Designing a minibinder for a cyanobacterial anti-sigma factor

The target is an anti-sigma regulatory factor from Cyanophyceae, a serine/threonine protein kinase, and the sequence shown may be just one domain of it.

Target sequence: MKVLKKIQIKAPSTLKALDEVLLQFNQICRNYLSYQIWLQCQLALAEGFTNAVRHAHRNLSEEFTIEIEAILAQDTLEIRIWDWGEGFDLQAFINELENNKGSWLGNGRGIAILTKISDHLAYYPTDDGRNCLLIVKQLSQQT

The site is mostly helical. It includes the target's hydrophobic Leu15, Leu18, Leu39, Leu43 and Ala46, its charged Asp19, Glu47, Arg54 and Lys116, and a loop bearing Trp104 and Leu105.

Starting binder, 70 residues: MVKIRLSDDTVRKLRRVRRRAGQDGDGYFRFELAGYRFEVDFEKGEAKMDGDNERLARTLLPMAIAVFAN

Backbone model:
């Protein structure tokens, strides 16, 4: 895989940091993505960050830093978001969302959005005691 | 809450988003993006978002259209 750009962002665990996270992502990636894919990738980053803040860190203070890595290659964008939480079963959570009664209002919709946007979505524990959310978007897709 | 005025084009696209979300009908359209709750009043052409960050509201709303209107 040929890496064109790499972005590393460290943010406090608060929704107030979302603006800055998006600004840092865009300083590097805005001009490398088509407008439509750029909007989708921004939303994926926003939903992934919010998941770390609201769900993974629900019992942790702001000082538990959320780390984000975006790796831009010719054909893919990979976004990794590390959290310090206990983790969760991504597939079970997705299955539970499918039992929703059609309302967009409420919790859990972020994972549904990530599933819709992402060409690959994974969530796994890492050896350093964190969990990593991996979001992969194919940049050569036209549909 | 912050309130933003919507162009006619944005209103049309958000009606399509509502239809695809299965909420098609009269009245308000409510949804959540990145932990922020939105409420769209199609009759007034207005959207409200919780909190006080108007810039973030204007940043997030086009993202919903990009993902769900197509």
């Amino acid at each position: 895989m040929k890496v064109l750009k790499k972005i590393q962002i460290k943010a406090p665990s608060t929704l107030k940091a979302l603006d800055e996270v998006l600004l840092q992502f865009n300083q590097i990636c805005r001009n490398y993505l088509s407008y439509q894919i750029w909007l989708q990738c921004q939303l994926a980053l926003a939903e992934g960050f919010t998941n770390a803040v609201r769900h993974a860190h629900r019992n942790l203070s702001e000082e538990f830093t959320i780390e984000i890595e975006a790796i831009l290659a010719q054909d893919t964008l990979e976004i990794r978001i590390w959290d310090w939480g206990e983790g969760f079963d991504l597939q079970a959570f997705i299955n539970e969302l499918e039992n929703n009664k059609g309302s967009w209002l409420g919790n859990g919709r972020g994972i549904a959005i990530l599933t819709k946007i992402s060409d690959h979505l994974a969530y796994y524990p890492t050896d350093d005691g964190r969990n990593c959310l991996l979001i992969v978007k194919q940049l050569s897709q036209q549909t | 809450m912050v309130k933003i005025r919507l162009s006619d084009d944005t209103v049309r696209k958000l009606r399509r988003v509502r239809r695809r979300a299965g909420q098609d009908g009269d009245g308000y359209f409510r949804f959540e993006l990145a932990g922020y709750r939105f409420e769209v009043d199609f009759e007034k052409g207005e959207a409200k978002m919780d909190g006080d960050n108007e810039r973030l509201a204007r940043t997030l709303l086009p993202m919903a259209i990009a993902v769900f209107a197509n």

The structures and all reported effects on binding come from computation, not experiment. Each candidate is made from the best design so far, called the parent sequence, and compared with it. Replacements are always in the binder.

What happens with F31S and M63L? The binder's Phe31, on strand 2, grazes the target's Leu105, while Met63, on helix 2, rests against target Gln42 and Leu43. Computed binding falls sharply, and the candidate is dropped. The binder shifts, with Ser31 hydrogen bonding to target Arg109 and Leu63 meeting Leu39 and Leu43. Losing an aromatic ring may unsettle the binder's sheet, although either replacement could be responsible.

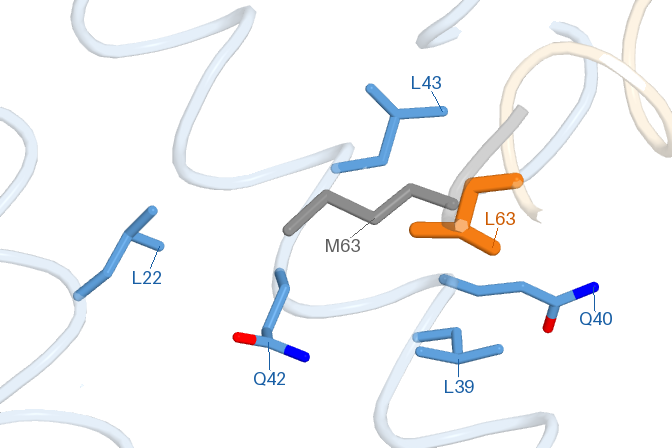
M63L is shown with target Leu22, Leu39, Gln42 and Leu43, with the old side chain gray, the new one orange and the target's residues blue. Only one of the repeated predictions is pictured each time, with dashes for its possible hydrogen bonds; a bond that most other predictions lack is treated as absent in the text.

How does a candidate with R30A and A66P fare? Arg30, on strand 2, brushes the target's Leu105, and Ala66, on helix 2, lies against its Leu39. Predicted binding is about the same, so the parent sequence stays. Ala30 has no steady contact, while Pro66 still meets Leu39. Proline usually disrupts helices, but may be tolerated this close to the helix's end.

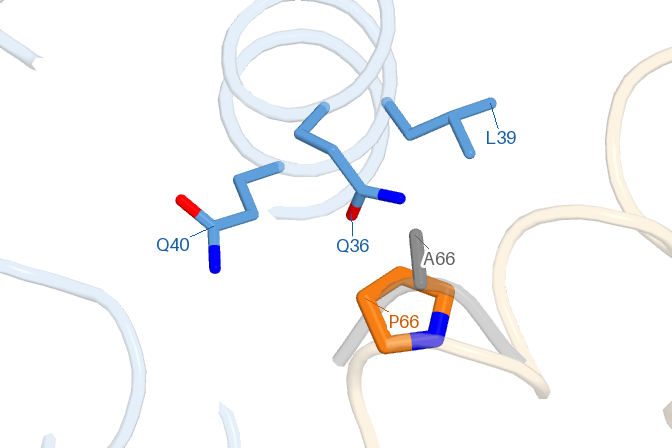
A66P is shown with target Gln36, Leu39 and Gln40.

What about R55K with A66E? Arg55, on helix 2, forms a salt bridge with the target's Asp19, and Ala66 touches its Leu39. Computed binding hardly moves, and neither replacement is kept. Glu66 maintains the Leu39 contact, but Lys55 finds no steady partner. The salt bridge therefore seems dispensable, at least while the positive charge remains.

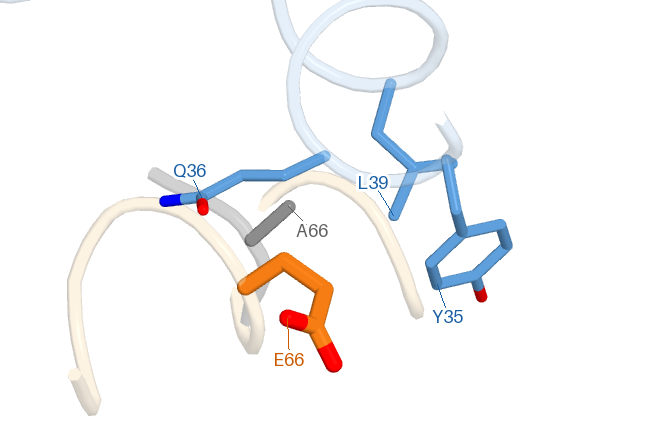
A66E is shown with target Tyr35, Gln36 and Leu39.

What follows from A34V and L60V? The binder's loop residue Ala34 sits against target Ala46 and hydrogen bonds through its backbone to Glu47 and Thr50. Leu60, on helix 2, only skims Ala46. The candidate is about equal as a predicted binder and is set aside. Val34 preserves those bonds and also reaches target Leu18, while Val60 loses touch. A modestly larger side chain apparently fits at 34.

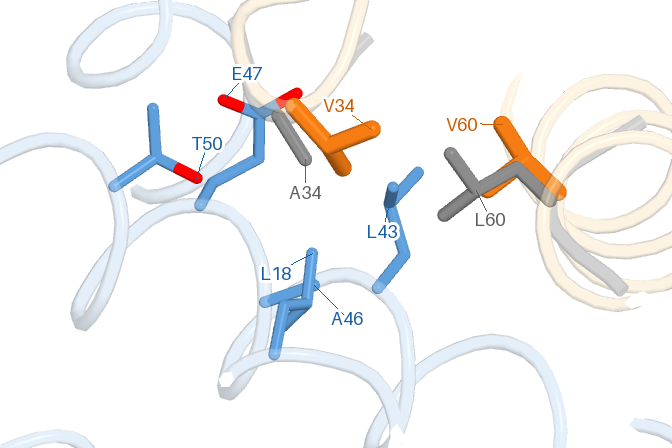
A34V and L60V are shown with target Leu18, Leu43, Ala46, Glu47 and Thr50.

How do A21L and N70A affect the complex? Ala21, on helix 1, touches the target's Trp104, and the binder's terminal Asn70 grazes target Gln36. Computed binding stays level, leaving the parent sequence in place. Leu21 meets the same tryptophan, and Ala70 has no steady contact. The extra hydrophobic bulk finds no new partner, which may be why the pair adds nothing.

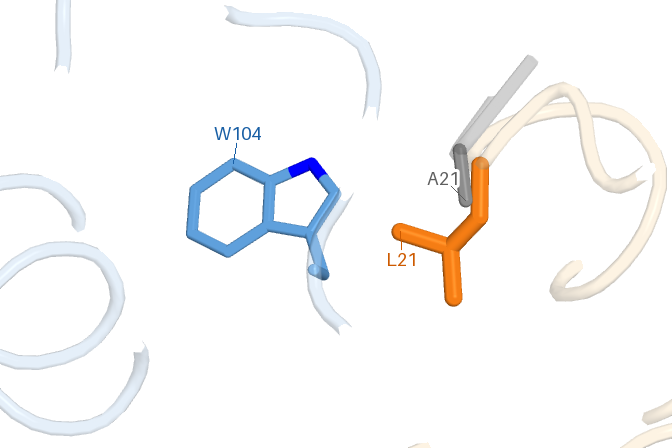
A21L is shown with target Trp104.

What do K13E and G45K do? Neither Lys13, on helix 1, nor Gly45, on strand 4, has a steady contact with the target. Computed binding goes up, and this candidate becomes the parent sequence. The new side chains make no steady contact either. Elsewhere, the backbone of binder Ala66 gains a hydrogen bond to target Gln40, while binder Val67 loses several contacts. These changes do not explain the gain, which may arise within the binder's own fold.

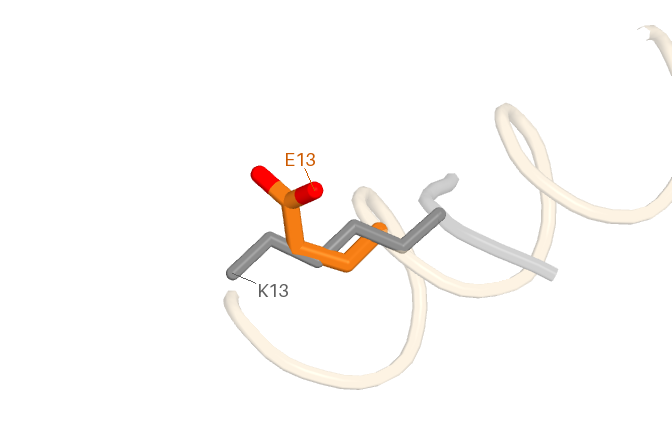
K13E is shown alone, with no target residue close enough to be drawn.

What is the effect of R30Q and Y36I? Arg30 lightly touches the target's Leu105. Tyr36, on strand 3, lies against target Leu15 and hydrogen bonds to its backbone. The result is a poorer predicted binder, which is discarded. Gln30 retains the light touch, but Ile36 makes no steady contact, and binder Asn53 loses its bond to target Asp19. Since position 30 tolerated alanine, the likelier cause is isoleucine, which lacks tyrosine's reach and hydroxyl group.

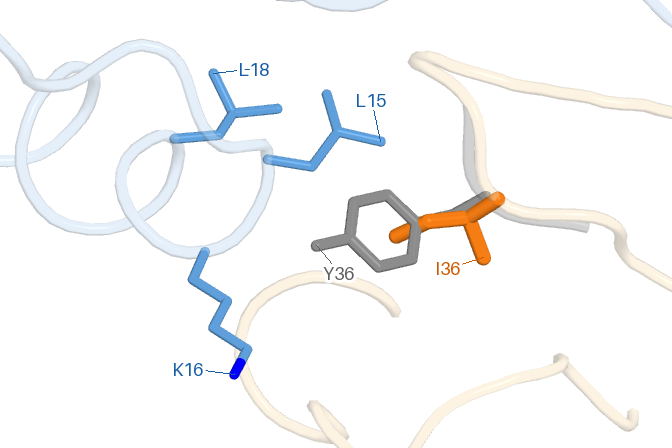
Y36I is shown with target Leu15, Lys16 and Leu18.

How does M63L behave alongside E32S? Glu32, on strand 2, forms a salt bridge with the target's Arg54, and Met63 touches its Gln42 and Leu43. There is little change in computed binding, and the parent sequence stands. Ser32 trades the bridge for a backbone-to-backbone hydrogen bond with target Leu105 and contact with Gly106, possibly an even exchange. Leu63 keeps methionine's partners and adds Leu39. Its tolerance here points to F31S as the likelier cause of the earlier fall.

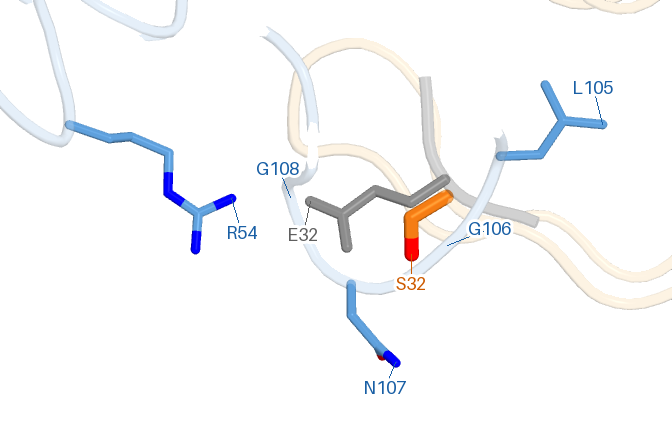
E32S is shown with target Arg54 and the stretch from Leu105 to Gly108.

What comes of R55M and A69G? Arg55 pairs with the target's Asp19, while Ala69, late in helix 2, brushes its Gln36. Computed binding goes down, so the pair is dropped. Neither new residue has a steady contact, and binder Val67 and Phe68 lose target Lys116 and Trp104, respectively. Lysine at 55 also lost the salt bridge, without a penalty, so the missing positive charge or a helix end loosened by glycine is a more plausible cause.

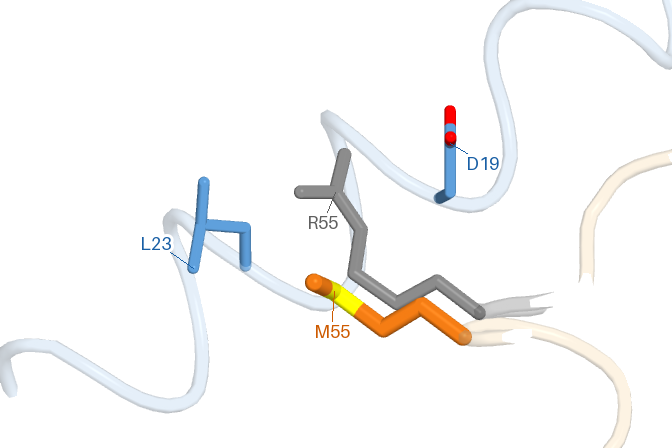
R55M is shown with target Asp19 and Leu23.

Where do A34H and F68L lead? Ala34 touches the target's Ala46, with backbone bonds to its Glu47 and Thr50. Phe68, on helix 2, contacts target Trp104, Leu105 and Lys116. This is a much poorer predicted binder and is not kept. His34 reaches target Leu18 and bonds to Thr50, but the backbone bonds disappear. The binder shifts, its Tyr36 leaves target Leu15, and Leu68 has no steady contact. Histidine may crowd the loop, though the two effects cannot be separated.

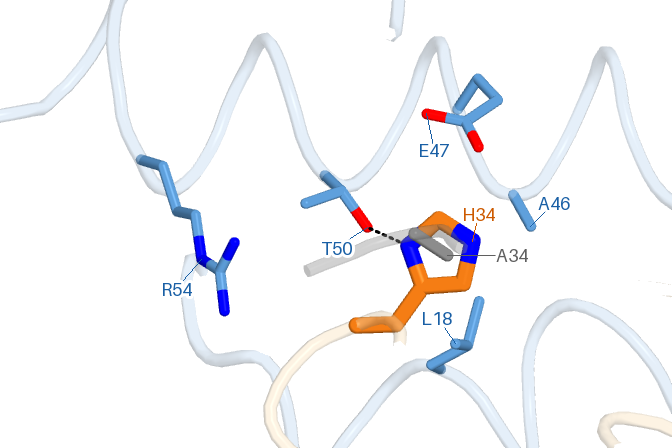
A34H is shown with target Leu18, Ala46, Glu47, Thr50 and Arg54.

What happens with R18M and M63A? The binder's Arg18, on helix 1, has no steady target contact, and its Met63 rests against target Gln42 and Leu43. The candidate is a better predicted binder and takes over as the parent sequence. Met18 also stays out of contact, while Ala63 touches target Leu39. Binder Val67 regains target Gln40 and Leu43. A smaller residue at 63 may let helix 2 settle more comfortably, but R18M could contribute too.

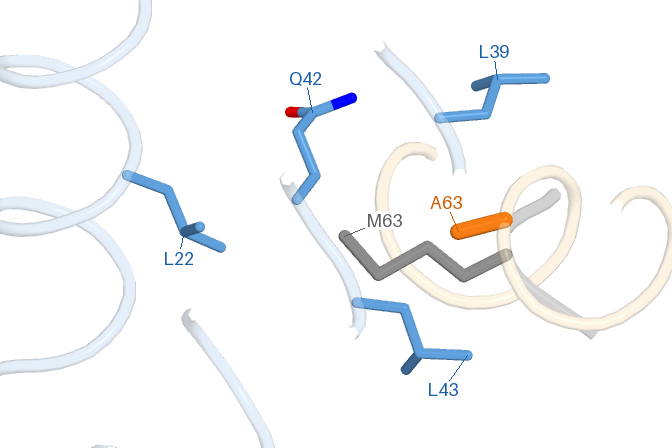
M63A is shown with target Leu22, Leu39, Gln42 and Leu43.

What if T59I is combined with A63M? On helix 2, Thr59 skims the target's Leu22 and Gln42, and Ala63 meets its Leu39. Predicted binding declines, and the parent sequence is retained. Ile59 touches as lightly as threonine did. Met63 reaches target Leu22, Gln42 and Leu43, but binder Val67 loses target Gln40. This fits a preference for alanine over methionine at 63, although Ile59 may share the blame.

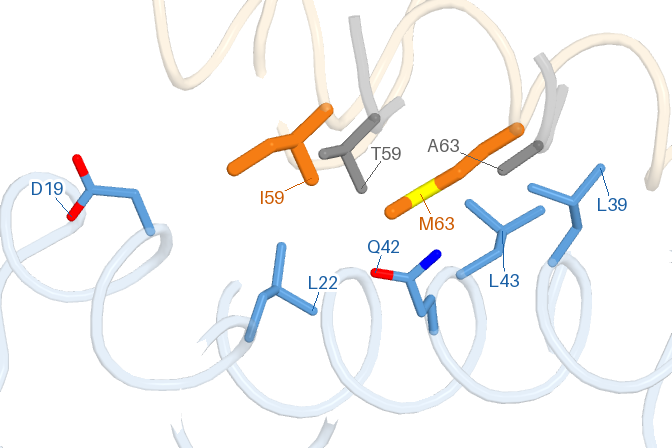
A63M and T59I are shown with target Asp19, Leu22, Leu39, Gln42 and Leu43.

How do F29H and E32K turn out? Both lie on strand 2, where Phe29 contacts the target's Leu105, and Glu32 pairs with its Arg54 and touches Asn107. Computed binding drops steeply, and the candidate is abandoned. The binder moves, and neither new residue holds a steady contact. Serine was tolerated at 32, so losing the salt bridge seems insufficient as an explanation. Lysine may be repelled by target Arg54, and histidine is a more polar neighbor for Leu105.

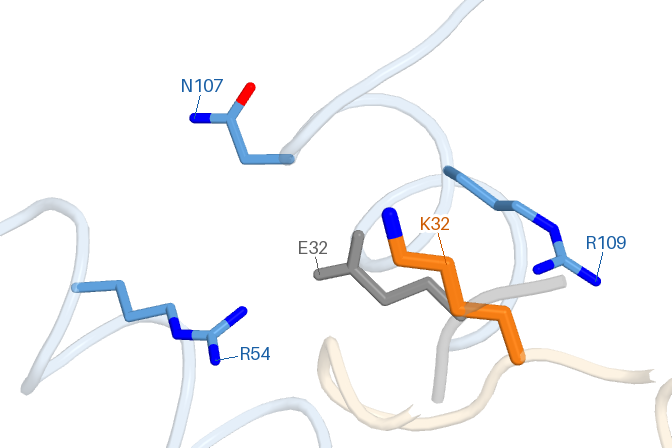
E32K is shown with target Arg54, Asn107 and Arg109.

What do F31R and A34L bring? Phe31 now lies against the target's Leu105, and Ala34 has its usual hold on target Ala46, Glu47 and Thr50. They give a far poorer predicted binder, and neither is kept. In the shifted complex Arg31 has no steady contact. Leu34 touches the same three residues, but its backbone bonds to target Arg54 instead. Both candidates lacking Phe31 fare badly, suggesting that the ring matters, though leucine may also be too large at 34.

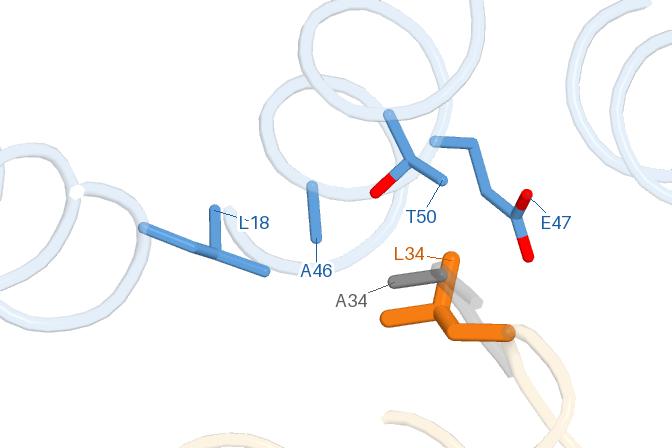
A34L is shown with target Leu18, Ala46, Glu47 and Thr50.

What about R20I and V67E? Arg20, on helix 1, sits near the target's like-charged Lys116. Val67, on helix 2, contacts target Gln40, Leu43, Lys116 and Ile117. Computed binding is essentially unchanged, so the parent sequence remains. Ile20 has no steady contact, while Glu67 keeps all but Gln40 and forms a salt bridge with Lys116. Binder Phe68 loses target Ile113 and Lys116, which may offset the more favorable charges.

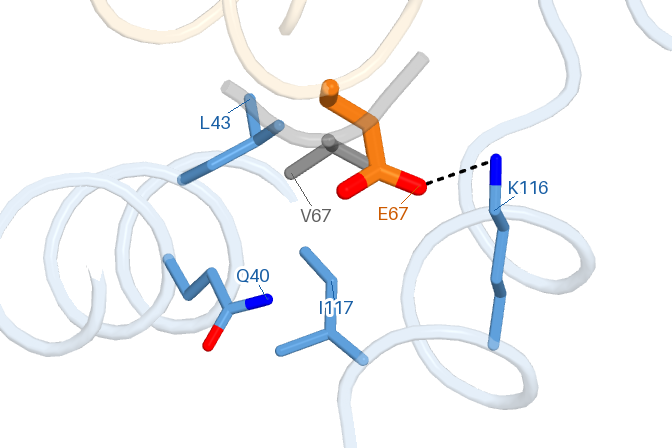
V67E is shown with target Gln40, Leu43, Lys116 and Ile117.

How does the binder respond to V67S and F68L? Val67 has the four partners just described, and Phe68 touches the target's Trp104, Leu105, Ile113 and Lys116. Predicted binding holds roughly steady, and the pair is not adopted. Ser67 only brushes its neighbors, while Leu68 retains Trp104 and Lys116. This helix end seems forgiving despite its many contacts, making A34H the stronger suspect in its earlier pairing with F68L.

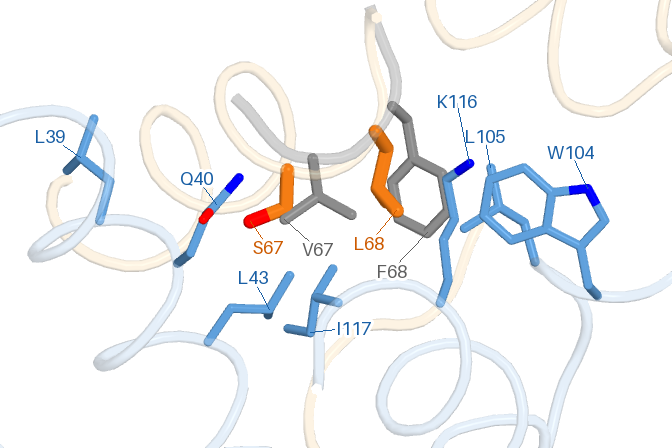
F68L and V67S are shown with target Leu39, Gln40, Leu43, Trp104, Leu105, Lys116 and Ile117.

What results from Y36V and L60S? Tyr36 touches the target's Leu15 and bonds to its backbone, while Leu60 grazes target Leu43 and Ala46. Computed binding plunges, and the parent sequence stays. No reliable arrangement of the complex emerges, so new contacts cannot be assigned. Valine, like isoleucine, cannot supply tyrosine's hydrogen bond, and polar serine at 60 may also weaken the binder's core.

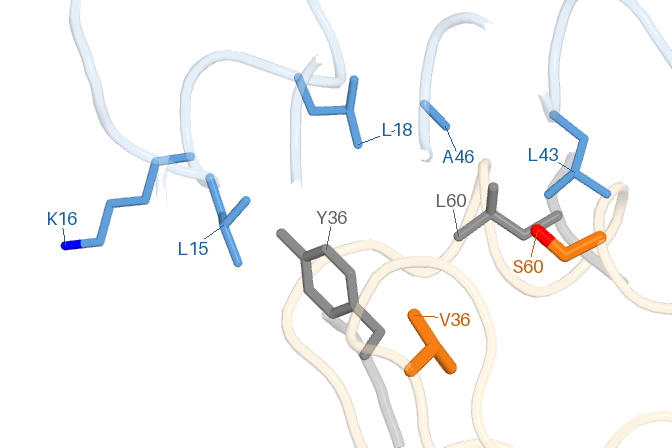
Y36V and L60S are shown with target Leu15, Lys16, Leu18, Leu43 and Ala46.

How do V17H and L60F compare with the parent sequence? Val17, on helix 1, lightly touches the target's Leu105, as Leu60 does its Leu43 and Ala46. The candidate is a far weaker predicted binder and is dropped. His17 meets target Trp104, and Phe60 reaches Leu18, Leu22 and Ala46. However, binder Leu56, Ala66 and Val67 lose target Leu18, Leu39 and Gln40, respectively. Phenylalanine may wedge helix 2 out of position, or histidine may disturb helix 1.

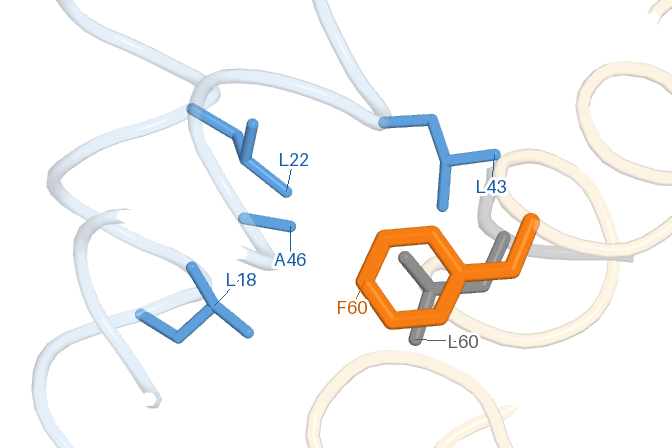
L60F is shown with target Leu18, Leu22, Leu43 and Ala46.

What happens with R20N and G35E? Arg20 lies near the target's Lys116, and the binder's loop residue Gly35 skims target Leu15, Thr50 and Arg54. Computed binding is much as before, and neither replacement is carried forward. Asn20 has no steady contact. Glu35 presses against all three of glycine's neighbors, forming a salt bridge with Arg54 and a hydrogen bond with target His55. Binder Glu32 loses its own bridge to Arg54, so one pairing may simply substitute for another.

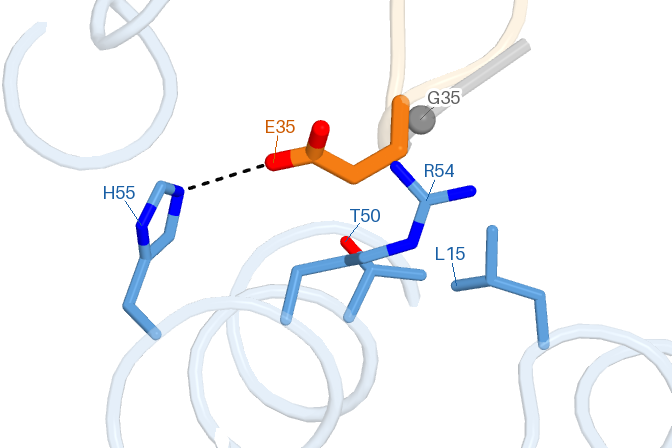
G35E is shown with target Leu15, Thr50, Arg54 and His55.

The best design overall carries K13E, R18M, G45K and M63A. It is a better predicted binder than the start, with a confidently modelled interface, although only Ala63 among its new residues steadily touches the target.

Final sequence: MVKIRLSDDTVRELRRVMRRAGQDGDGYFRFELAGYRFEVDFEKKEAKMDGDNERLARTLLPAAIAVFAN

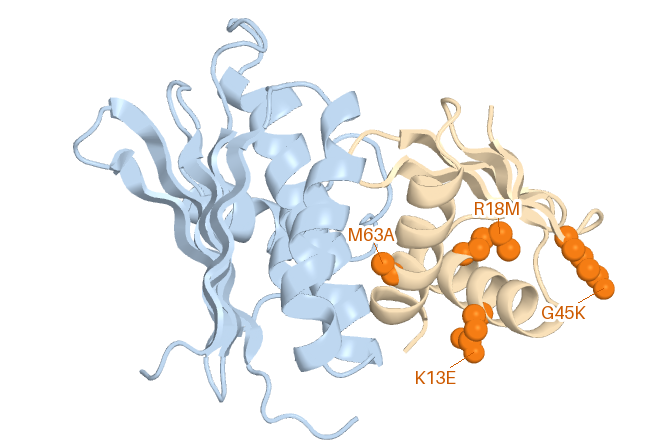
The final complex is shown with the target pale blue, the binder pale orange and the side chains that differ from the start as orange spheres.

The predictions favor a binder whose strands and connecting loop carry the interface. That means aromatic residues at 29 and 31 against the target's Leu105, alanine or valine at 34 with its backbone bonded to target Glu47 and Thr50, and tyrosine at 36 reaching target Leu15. Near target Arg54, glutamate or serine suits binder position 32, and glutamate is tolerated at 35.

Along helix 2, they favor a positive residue at 55 near target Asp19, leucine or valine at 60, and alanine at 63 beside target Leu39. Binder positions 66 to 68 accept more variety. The changes to avoid are removing the rings at 29, 31 or 36, placing histidine or leucine at 34, putting a positive charge at 32, and using serine or phenylalanine at 60. All of these preferences are inferred from paired replacements, so each remains provisional.